# Editing a minibinder against a bacterial FeoA-like protein

The target is a bacterial ferrous iron transporter FeoA-like domain-containing protein.

Target sequence: MKTLRDAKVGDTVTVVKLHGEGAVKRRIMDMGITKGVALHVRKVAPLGDPMELNVRGYELSVRKADAEMIEIA

Starting minibinder: SALAARAAEEEFRLNMEYLRLVKDFHEGKKPAREVKRRLRRIIRALRRLGRLVPDNPDLSGFAASLARIARRAIRKIEAAQ

Predicted complex (target, then binder):
């Protein structure tokens, strides 16, 4: 399973499925990350910092733990 | 811990407010001055939160990242004025 955590700076990926428990899944959906949405990866921190994305033209920060729950293609 | 849980909840709330503000600005629902003022308030709150959790890099890193994003939004708004 490939997740957003596996994506690299410069990648544009598409959300295939959201995993995780209901509260985690709802949090991710509230950020506008749902099935079929394109995510452009602007910054990936190996330690400490989250991932920074562009989603539908706006910038967004996603924690690495949440990125692991976002299956991509 | 209770402190970490509270910080995470507040960071999520500030993230949602940031998203609402940038959306409202782009849709013409809020003037630039108000959006910038509230984004600056979010940045100050994130700076405070980062100081409360210096040994939790997921939380302090998120606070720093969202603050950078909010500052960039302010610069974009100023460039459009």
């Amino acid at each position: 399973m490939k997740t957003l955590r596996d994506a690299k700076v410069g990648d544009t990926v598409t959300v295939v499925k959201l995993h995780g428990e209901g509260a985690v899944k709802r949090r991710i959906m509230d950020m506008g990350i749902t099935k079929g949405v394109a995510l452009h990866v602007r910054k990936v921190a190996p330690l400490g910092d989250p991932m920074e994305l562009n989603v539908r033209g706006y910038e967004l920060s996603v924690r690495k733990a949440d990125a692991e729950m976002i299956e991509i293609a | 811990s209770a402190l970490a849980a509270r910080a995470a909840e507040e960071e999520f709330r500030l993230n949602m407010e940031y998203l609402r503000l940038v959306k409202d600005f782009h849709e013409g629902k809020k003037p630039a001055r108000e959006v910038k003022r509230r984004l600056r308030r979010i940045i100050r709150a994130l700076r405070r939160l980062g100081r409360l959790v210096p040994d939790n890099p997921d939380l302090s890193g998120f606070a720093a990242s969202l603050a950078r994003i909010a500052r960039r939004a302010i610069r974009k708004i100023e460039a459009a004025q």

All structures and changes in binding described here come from computation, not from measurement.

## P57->E + F62->Y

Both edits are in binder helix 3, where P57 grazes target D49 and F62 rests against target P50, S61 and R63. Predicted binding is reduced, so the starting design remains the template.

E57 only brushes target L47, while Y62 keeps the phenylalanine's contacts and adds a hydrogen bond to the backbone of target S61. Losing the rigid proline or partly burying a hydroxyl might outweigh that bond, but this mutant cannot separate the two.

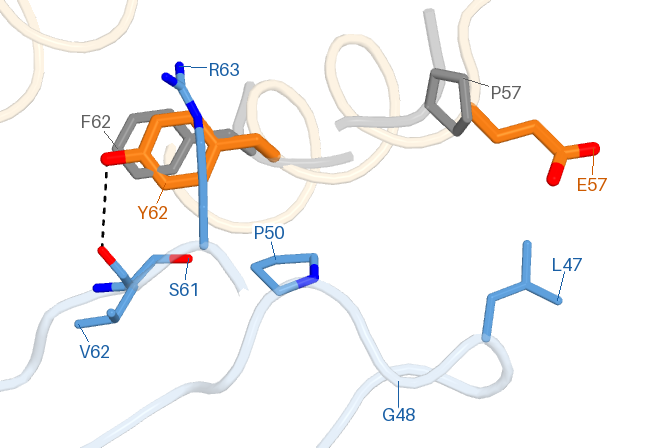
P57->E + F62->Y near target L47, P50, S61 and R63, with old side chains gray, new ones orange and target residues blue. Each close-up shows one of several predicted models, with close polar atoms joined by dashes; the text goes by what most predictions agree on, which may be fewer bonds.

## E11->D + M16->R

In binder helix 1, E11 forms a salt bridge with target R63, and M16 lies against target D30 and M31. The pair is expected to reduce affinity and is dropped.

The mutant cannot be placed reliably on the target, so its contacts are unknown. Aspartate may be too short for the bridge, or arginine too polar to sit beside target M31.

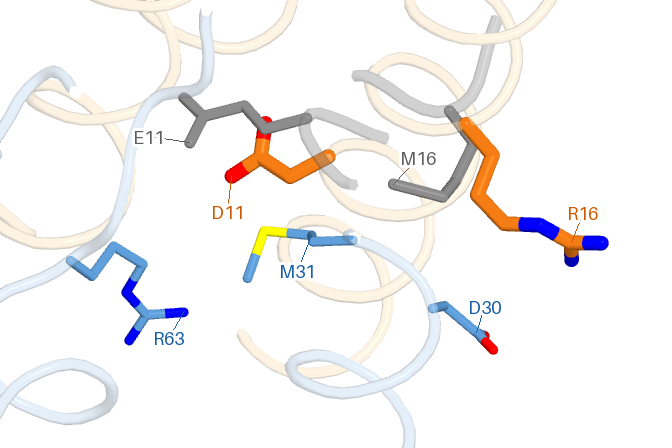
E11->D + M16->R, with target D30, M31 and R63.

## K76->M

K76, late in binder helix 3, pairs with the charge of target E59. With methionine there, predicted binding is essentially unchanged, and the template keeps lysine.

M76 makes no lasting contact, and the bridge from binder E11 to target R63 also disappears. Neither bridge seems essential, perhaps because water competes well for exposed charges.

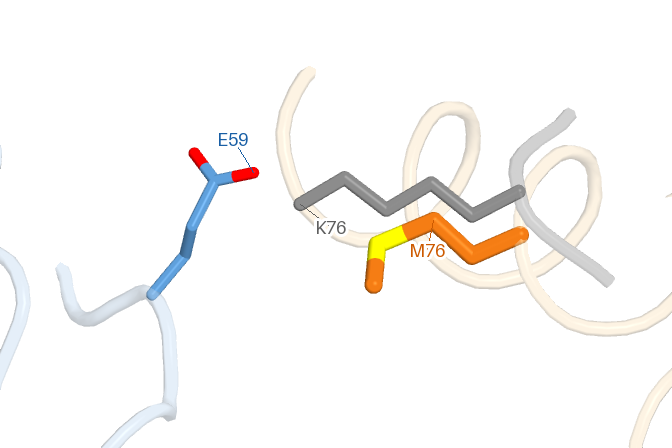
K76->M, with target E59.

## Y18->T + R72->L

Y18 in binder helix 1 hydrogen-bonds to the backbone of target E59. R72 in helix 3 bridges target E52 and E59 but sits near the like charge of target R42. Predicted affinity hardly moves, and the template stays.

T18 loses steady contact, L72 leans on target E59, and the binder's E11 bridge again goes. Nonpolar contact and relief from repulsion may offset the lost polar interactions.

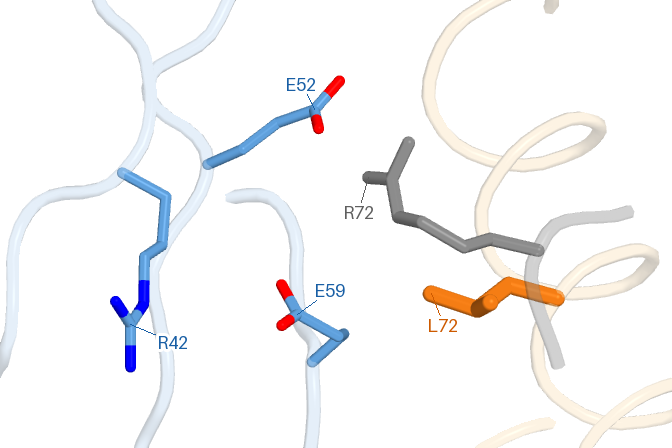
R72->L, with target R42, E52 and E59.

## D58->P

D58, near the start of binder helix 3, makes only glancing contact with target G48. Proline is predicted to stabilize the complex, and this mutant becomes the template.

P58 lightly touches target D49 and R63, while binder E11 loses its bridge. These contacts do not explain the gain. Proline often suits the first turn of a helix, so it may steady the local backbone.

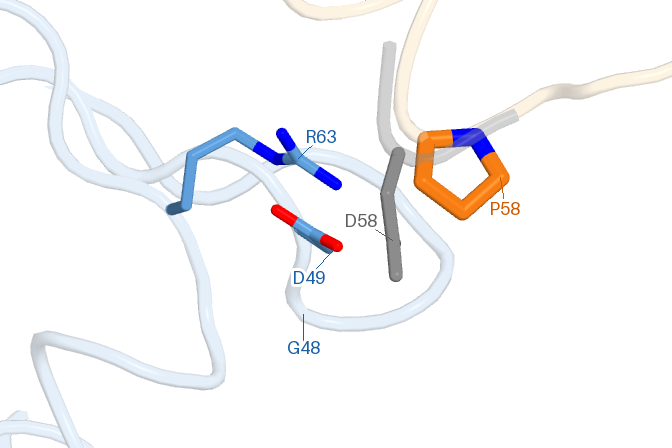
D58->P, with target G48, D49 and R63.

## F62->S + S65->T

In the template's helix 3, F62 lies against target S61 and R63, and S65 hydrogen-bonds to target E52 and S61. Predicted affinity decreases sharply, and neither edit is kept.

S62 touches target P50, and T65 meets target P50 and E52 without the hydrogen bonds. Binder L19 gains contact with target M31. The likely cost is the missing ring, the missing bonds, or both.

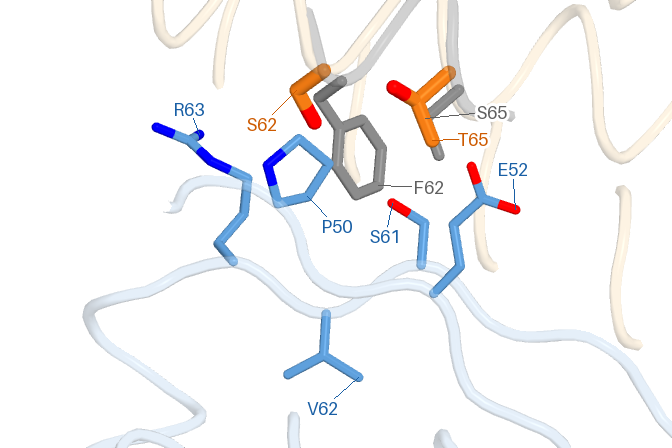
F62->S + S65->T, with target P50, E52, S61 and R63.

## M16->K + K23->F + F62->Q

In binder helix 1, M16 contacts target D30 and M31, and K23 skims target Y58. F62 in helix 3 covers target S61 and R63. Together the edits are predicted to destabilize the complex greatly, so the template stands.

No dependable bound arrangement emerges. Making binder positions 16 and 62 polar plausibly removes important nonpolar contact, though no single edit can be blamed.

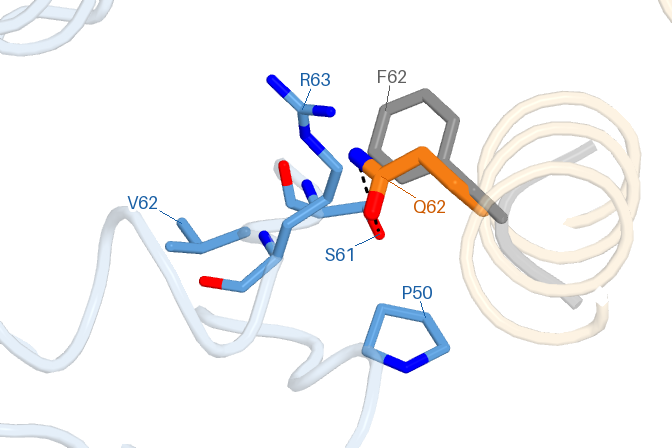
F62->Q, with target P50, S61, V62 and R63.

## A8->E

A8 in binder helix 1 has no consistent contact with the target. Glutamate leaves predicted binding about the same, and the template is retained.

E8 does form a salt bridge with target R63. The attraction may only just repay the cost of ordering and partly dehydrating the side chains.

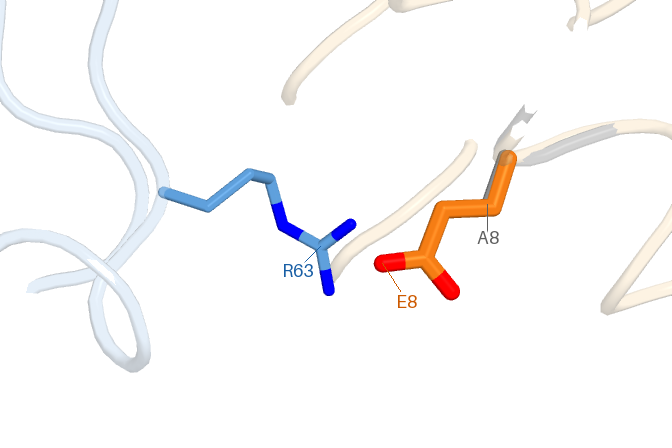
A8->E, with target R63.

## A8->E + N56->D + P58->D

Binder A8 and N56, the latter in the loop before helix 3, lack steady target contacts, while P58 grazes target D49 and R63. The combination is expected to enhance affinity and becomes the template, returning position 58 to its original aspartate.

E8 both bridges and lies against target R63. D58 hydrogen-bonds to the backbone of target D49 despite their like charges, and D56 has no steady partner. Binder P57 and S65 gain contact with target L47 and P50, respectively. Since A8->E alone is neutral, the other edits probably contribute, perhaps by reseating the start of helix 3.

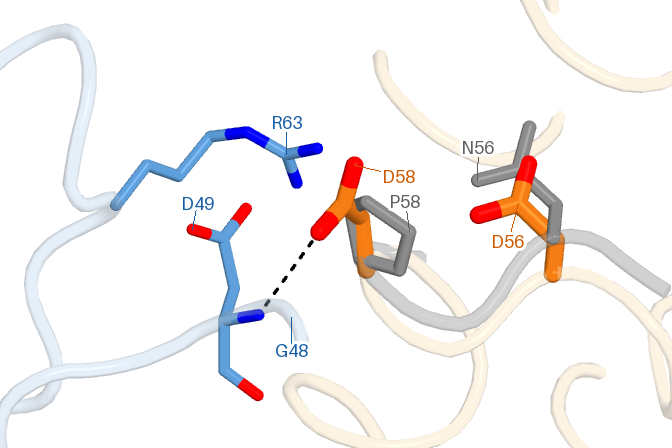
N56->D + P58->D, with target G48, D49 and R63.

## P57->D

P57 opens binder helix 3 and now rests on target L47. Predicted binding is strongly reduced by aspartate, so proline stays.

D57 still touches target L47, so contacts alone say little. A carboxylate is probably a poor partner for leucine, and it crowds negative charge between binder D56 and D58. The earlier mutant containing E57 also fits a preference for proline.

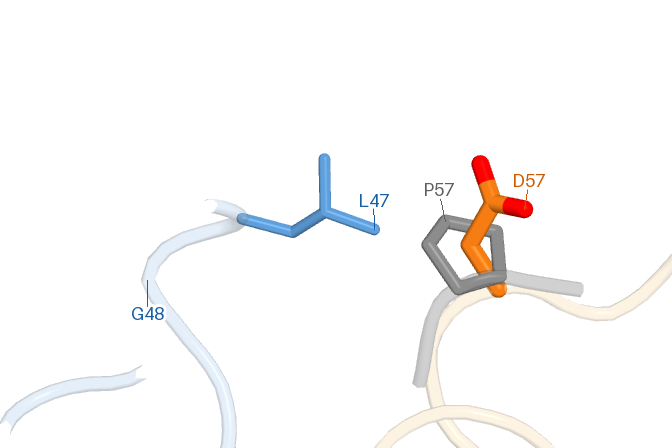
P57->D, with target L47 and G48.

## K23->I + H26->L + S65->M

K23 and H26 in binder helix 1 brush target Y58. S65 in helix 3 sits against target P50 and hydrogen-bonds to target E52 and S61. Predicted affinity decreases, and the edits are discarded.

I23 meets target Y58 more fully, while L26 stays marginal. M65 reaches target K43, P50 and E52 without hydrogen bonding, and binder I69 loses target L60. Trading a small hydroxyl for bulk is a plausible cause, though it is not isolated here.

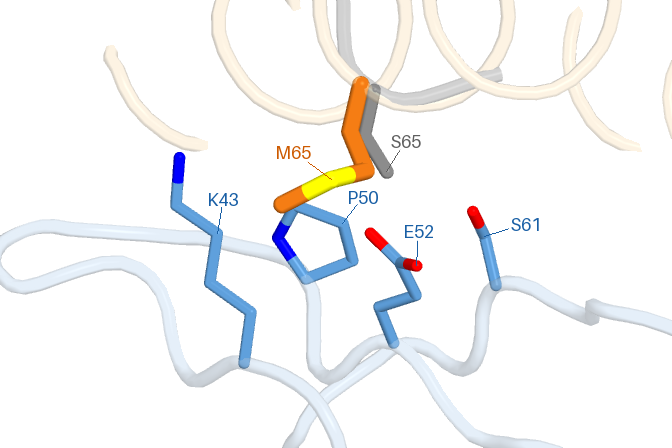
S65->M, with target K43, P50, E52 and S61.

## S65->P + L66->E + I69->N

In the middle of binder helix 3, S65 bonds to target E52 and S61, L66 just reaches target S61, and I69 lies across target E52, E59 and L60. This mutant is expected to reduce affinity severely and is set aside.

Its position on the target is too uncertain to read contacts from. A mid-helix proline probably distorts the backbone, while the other edits remove hydrophobic side chains that may support both fold and interface.

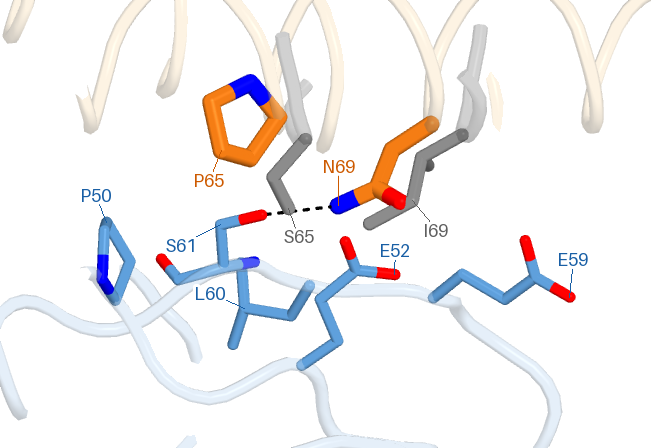
S65->P + I69->N, with target P50, E52, E59, L60 and S61.

## D58->N

D58 in binder helix 3 bonds to the backbone of target D49, close to that residue's negative charge. With neutral asparagine, predicted affinity decreases steeply, and the template keeps aspartate.

N58 loses the hydrogen bond and retains only faint contact with target D49. In this template, the bond appears to matter more than the repulsion. Proline's earlier advantage, before E8 and D56 were added, suggests that the preference depends on context.

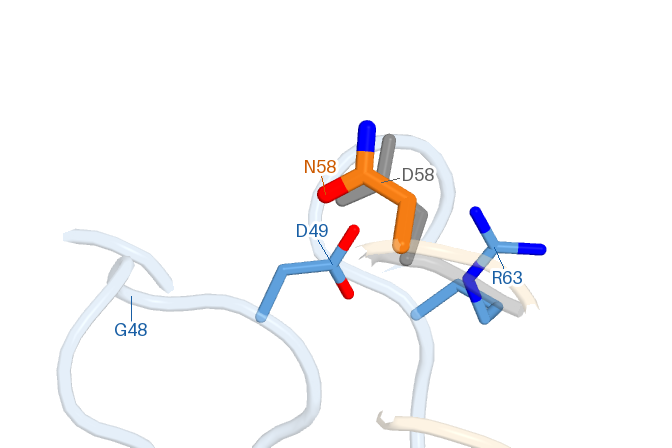
D58->N, with target G48, D49 and R63.

## G61->I

G61 in binder helix 3 sits just within reach of target D49 and P50. Isoleucine is predicted to destabilize the complex substantially and is not adopted.

I61 presses against target P50, and binder Y18 gains contact with target E59. However, binder P57 leaves target L47, and binder D58 loses its hold on target D49. The added bulk probably wedges this end of the helix away.

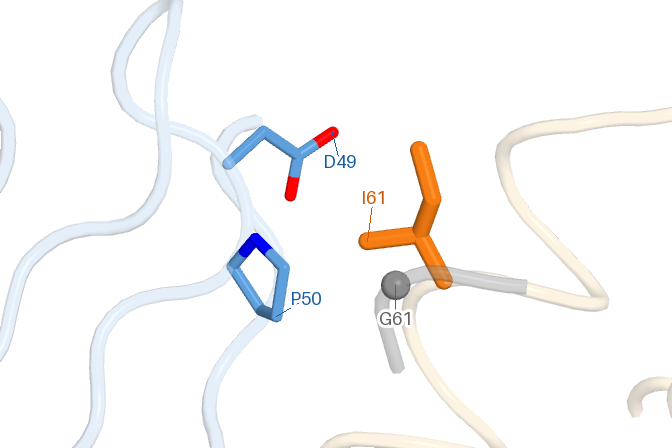
G61->I, with target D49 and P50.

## L19->V + F62->W + R72->P

L19 in binder helix 1 touches target M31 and L60. In helix 3, F62 covers target P50, S61 and R63, and R72 bridges target E52 and E59. Predicted binding is greatly reduced, leaving the template as it is.

V19 keeps the same partners. W62 gives up target S61 and hydrogen-bonds to target D49, while P72 has no steady contact. Among other shifts, binder P57 loses target L47 and binder D58 loses its backbone bond. The larger ring may displace them, and proline may kink the helix.

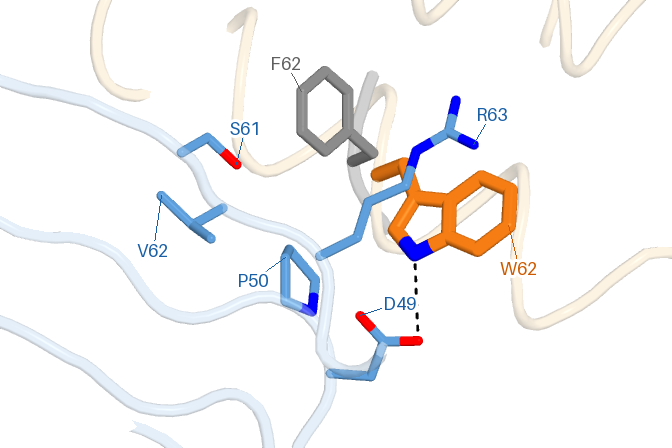
F62->W, with target D49, P50, S61 and R63.

## N15->Q + M16->L

In binder helix 1, N15 hydrogen-bonds to the backbone of target S61, and M16 contacts target D30 and M31. Predicted affinity increases, and both edits enter the template.

Q15 preserves the bond and also lies along target L60 and S61, while L16 retains only target D30. Binder Y18 settles against target E59, and binder R72 loses both its close fit to that residue and its proximity to target R42. Glutamine's longer reach may improve the fit, and both new residues suit helices, but the credit cannot be divided.

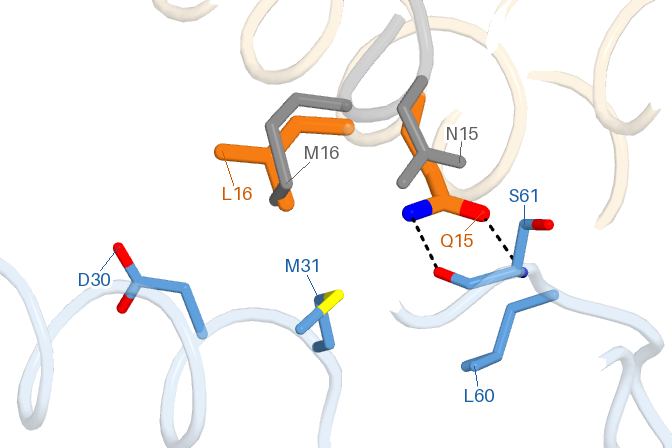
N15->Q + M16->L, with target D30, M31, L60 and S61.

## A70->V

A70 in binder helix 3 makes no persistent target contact. Predicted binding is about unchanged with valine, so alanine is retained.

V70 also stays off the interface, which probably explains the small effect, although binder Q15, Y18 and S65 each lose some contact.

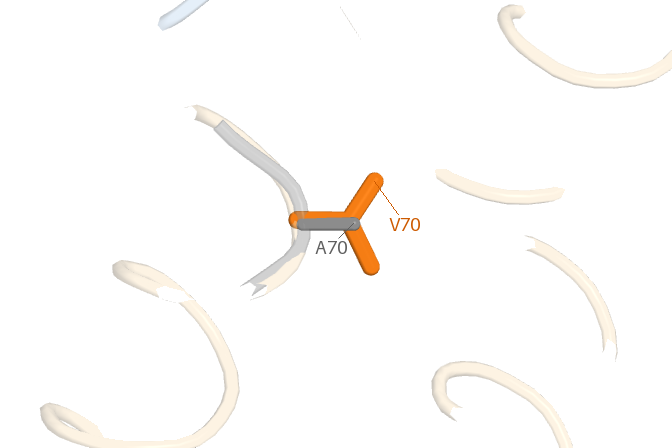
A70->V, with no target residue near enough to show.

## The final design

The best design carries A8->E + N15->Q + M16->L + N56->D. Its predicted binding is much improved over the start, and its interface is modelled with confidence.

Final sequence: SALAARAEEEEFRLQLEYLRLVKDFHEGKKPAREVKRRLRRIIRALRRLGRLVPDDPDLSGFAASLARIARRAIRKIEAAQ

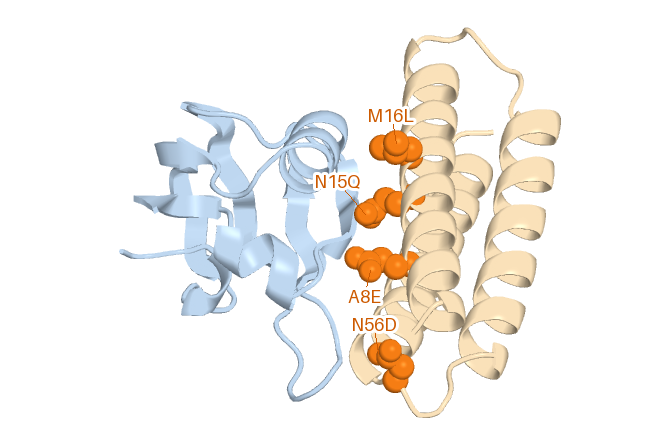
The final complex, with the target pale blue, the binder pale orange and side chains that differ from the start as orange spheres.

## What this target wants from a binder

The predictions favor a close fit around target P50, E52 and the strand containing E59, L60 and S61. On binder helix 3, that means phenylalanine at 62, a small hydrogen-bonding serine at 65 and hydrophobic isoleucine at 69. On helix 1, Q15 and Y18 bond to the strand's backbone, while nonpolar F12, L16 and L19 cover target R27, D30 and L60, respectively. These preferences rest on modelled contacts and combined edits, so their individual weights are uncertain.

Single edits speak most clearly at the start of binder helix 3. With E8 and D56 present, the predictions favor proline at 57, aspartate at 58 and glycine at 61. In the final model, P57 contacts target G48 and D58 forms a salt bridge with target K64, so their partners can shift.

Complementary charges surround this core: binder E8, E9 and E11 face the target's R27 and R63, and binder R68, R72 and K76 face its E52 and E59. Adding or removing such bridges can leave predicted affinity nearly unchanged. The predictions argue more strongly against bulk at binder position 61, an acid at 57 and an amide at 58. They also disfavor combinations that put a positive charge at 16, replace F62 or S65, or place proline in the body of helix 3.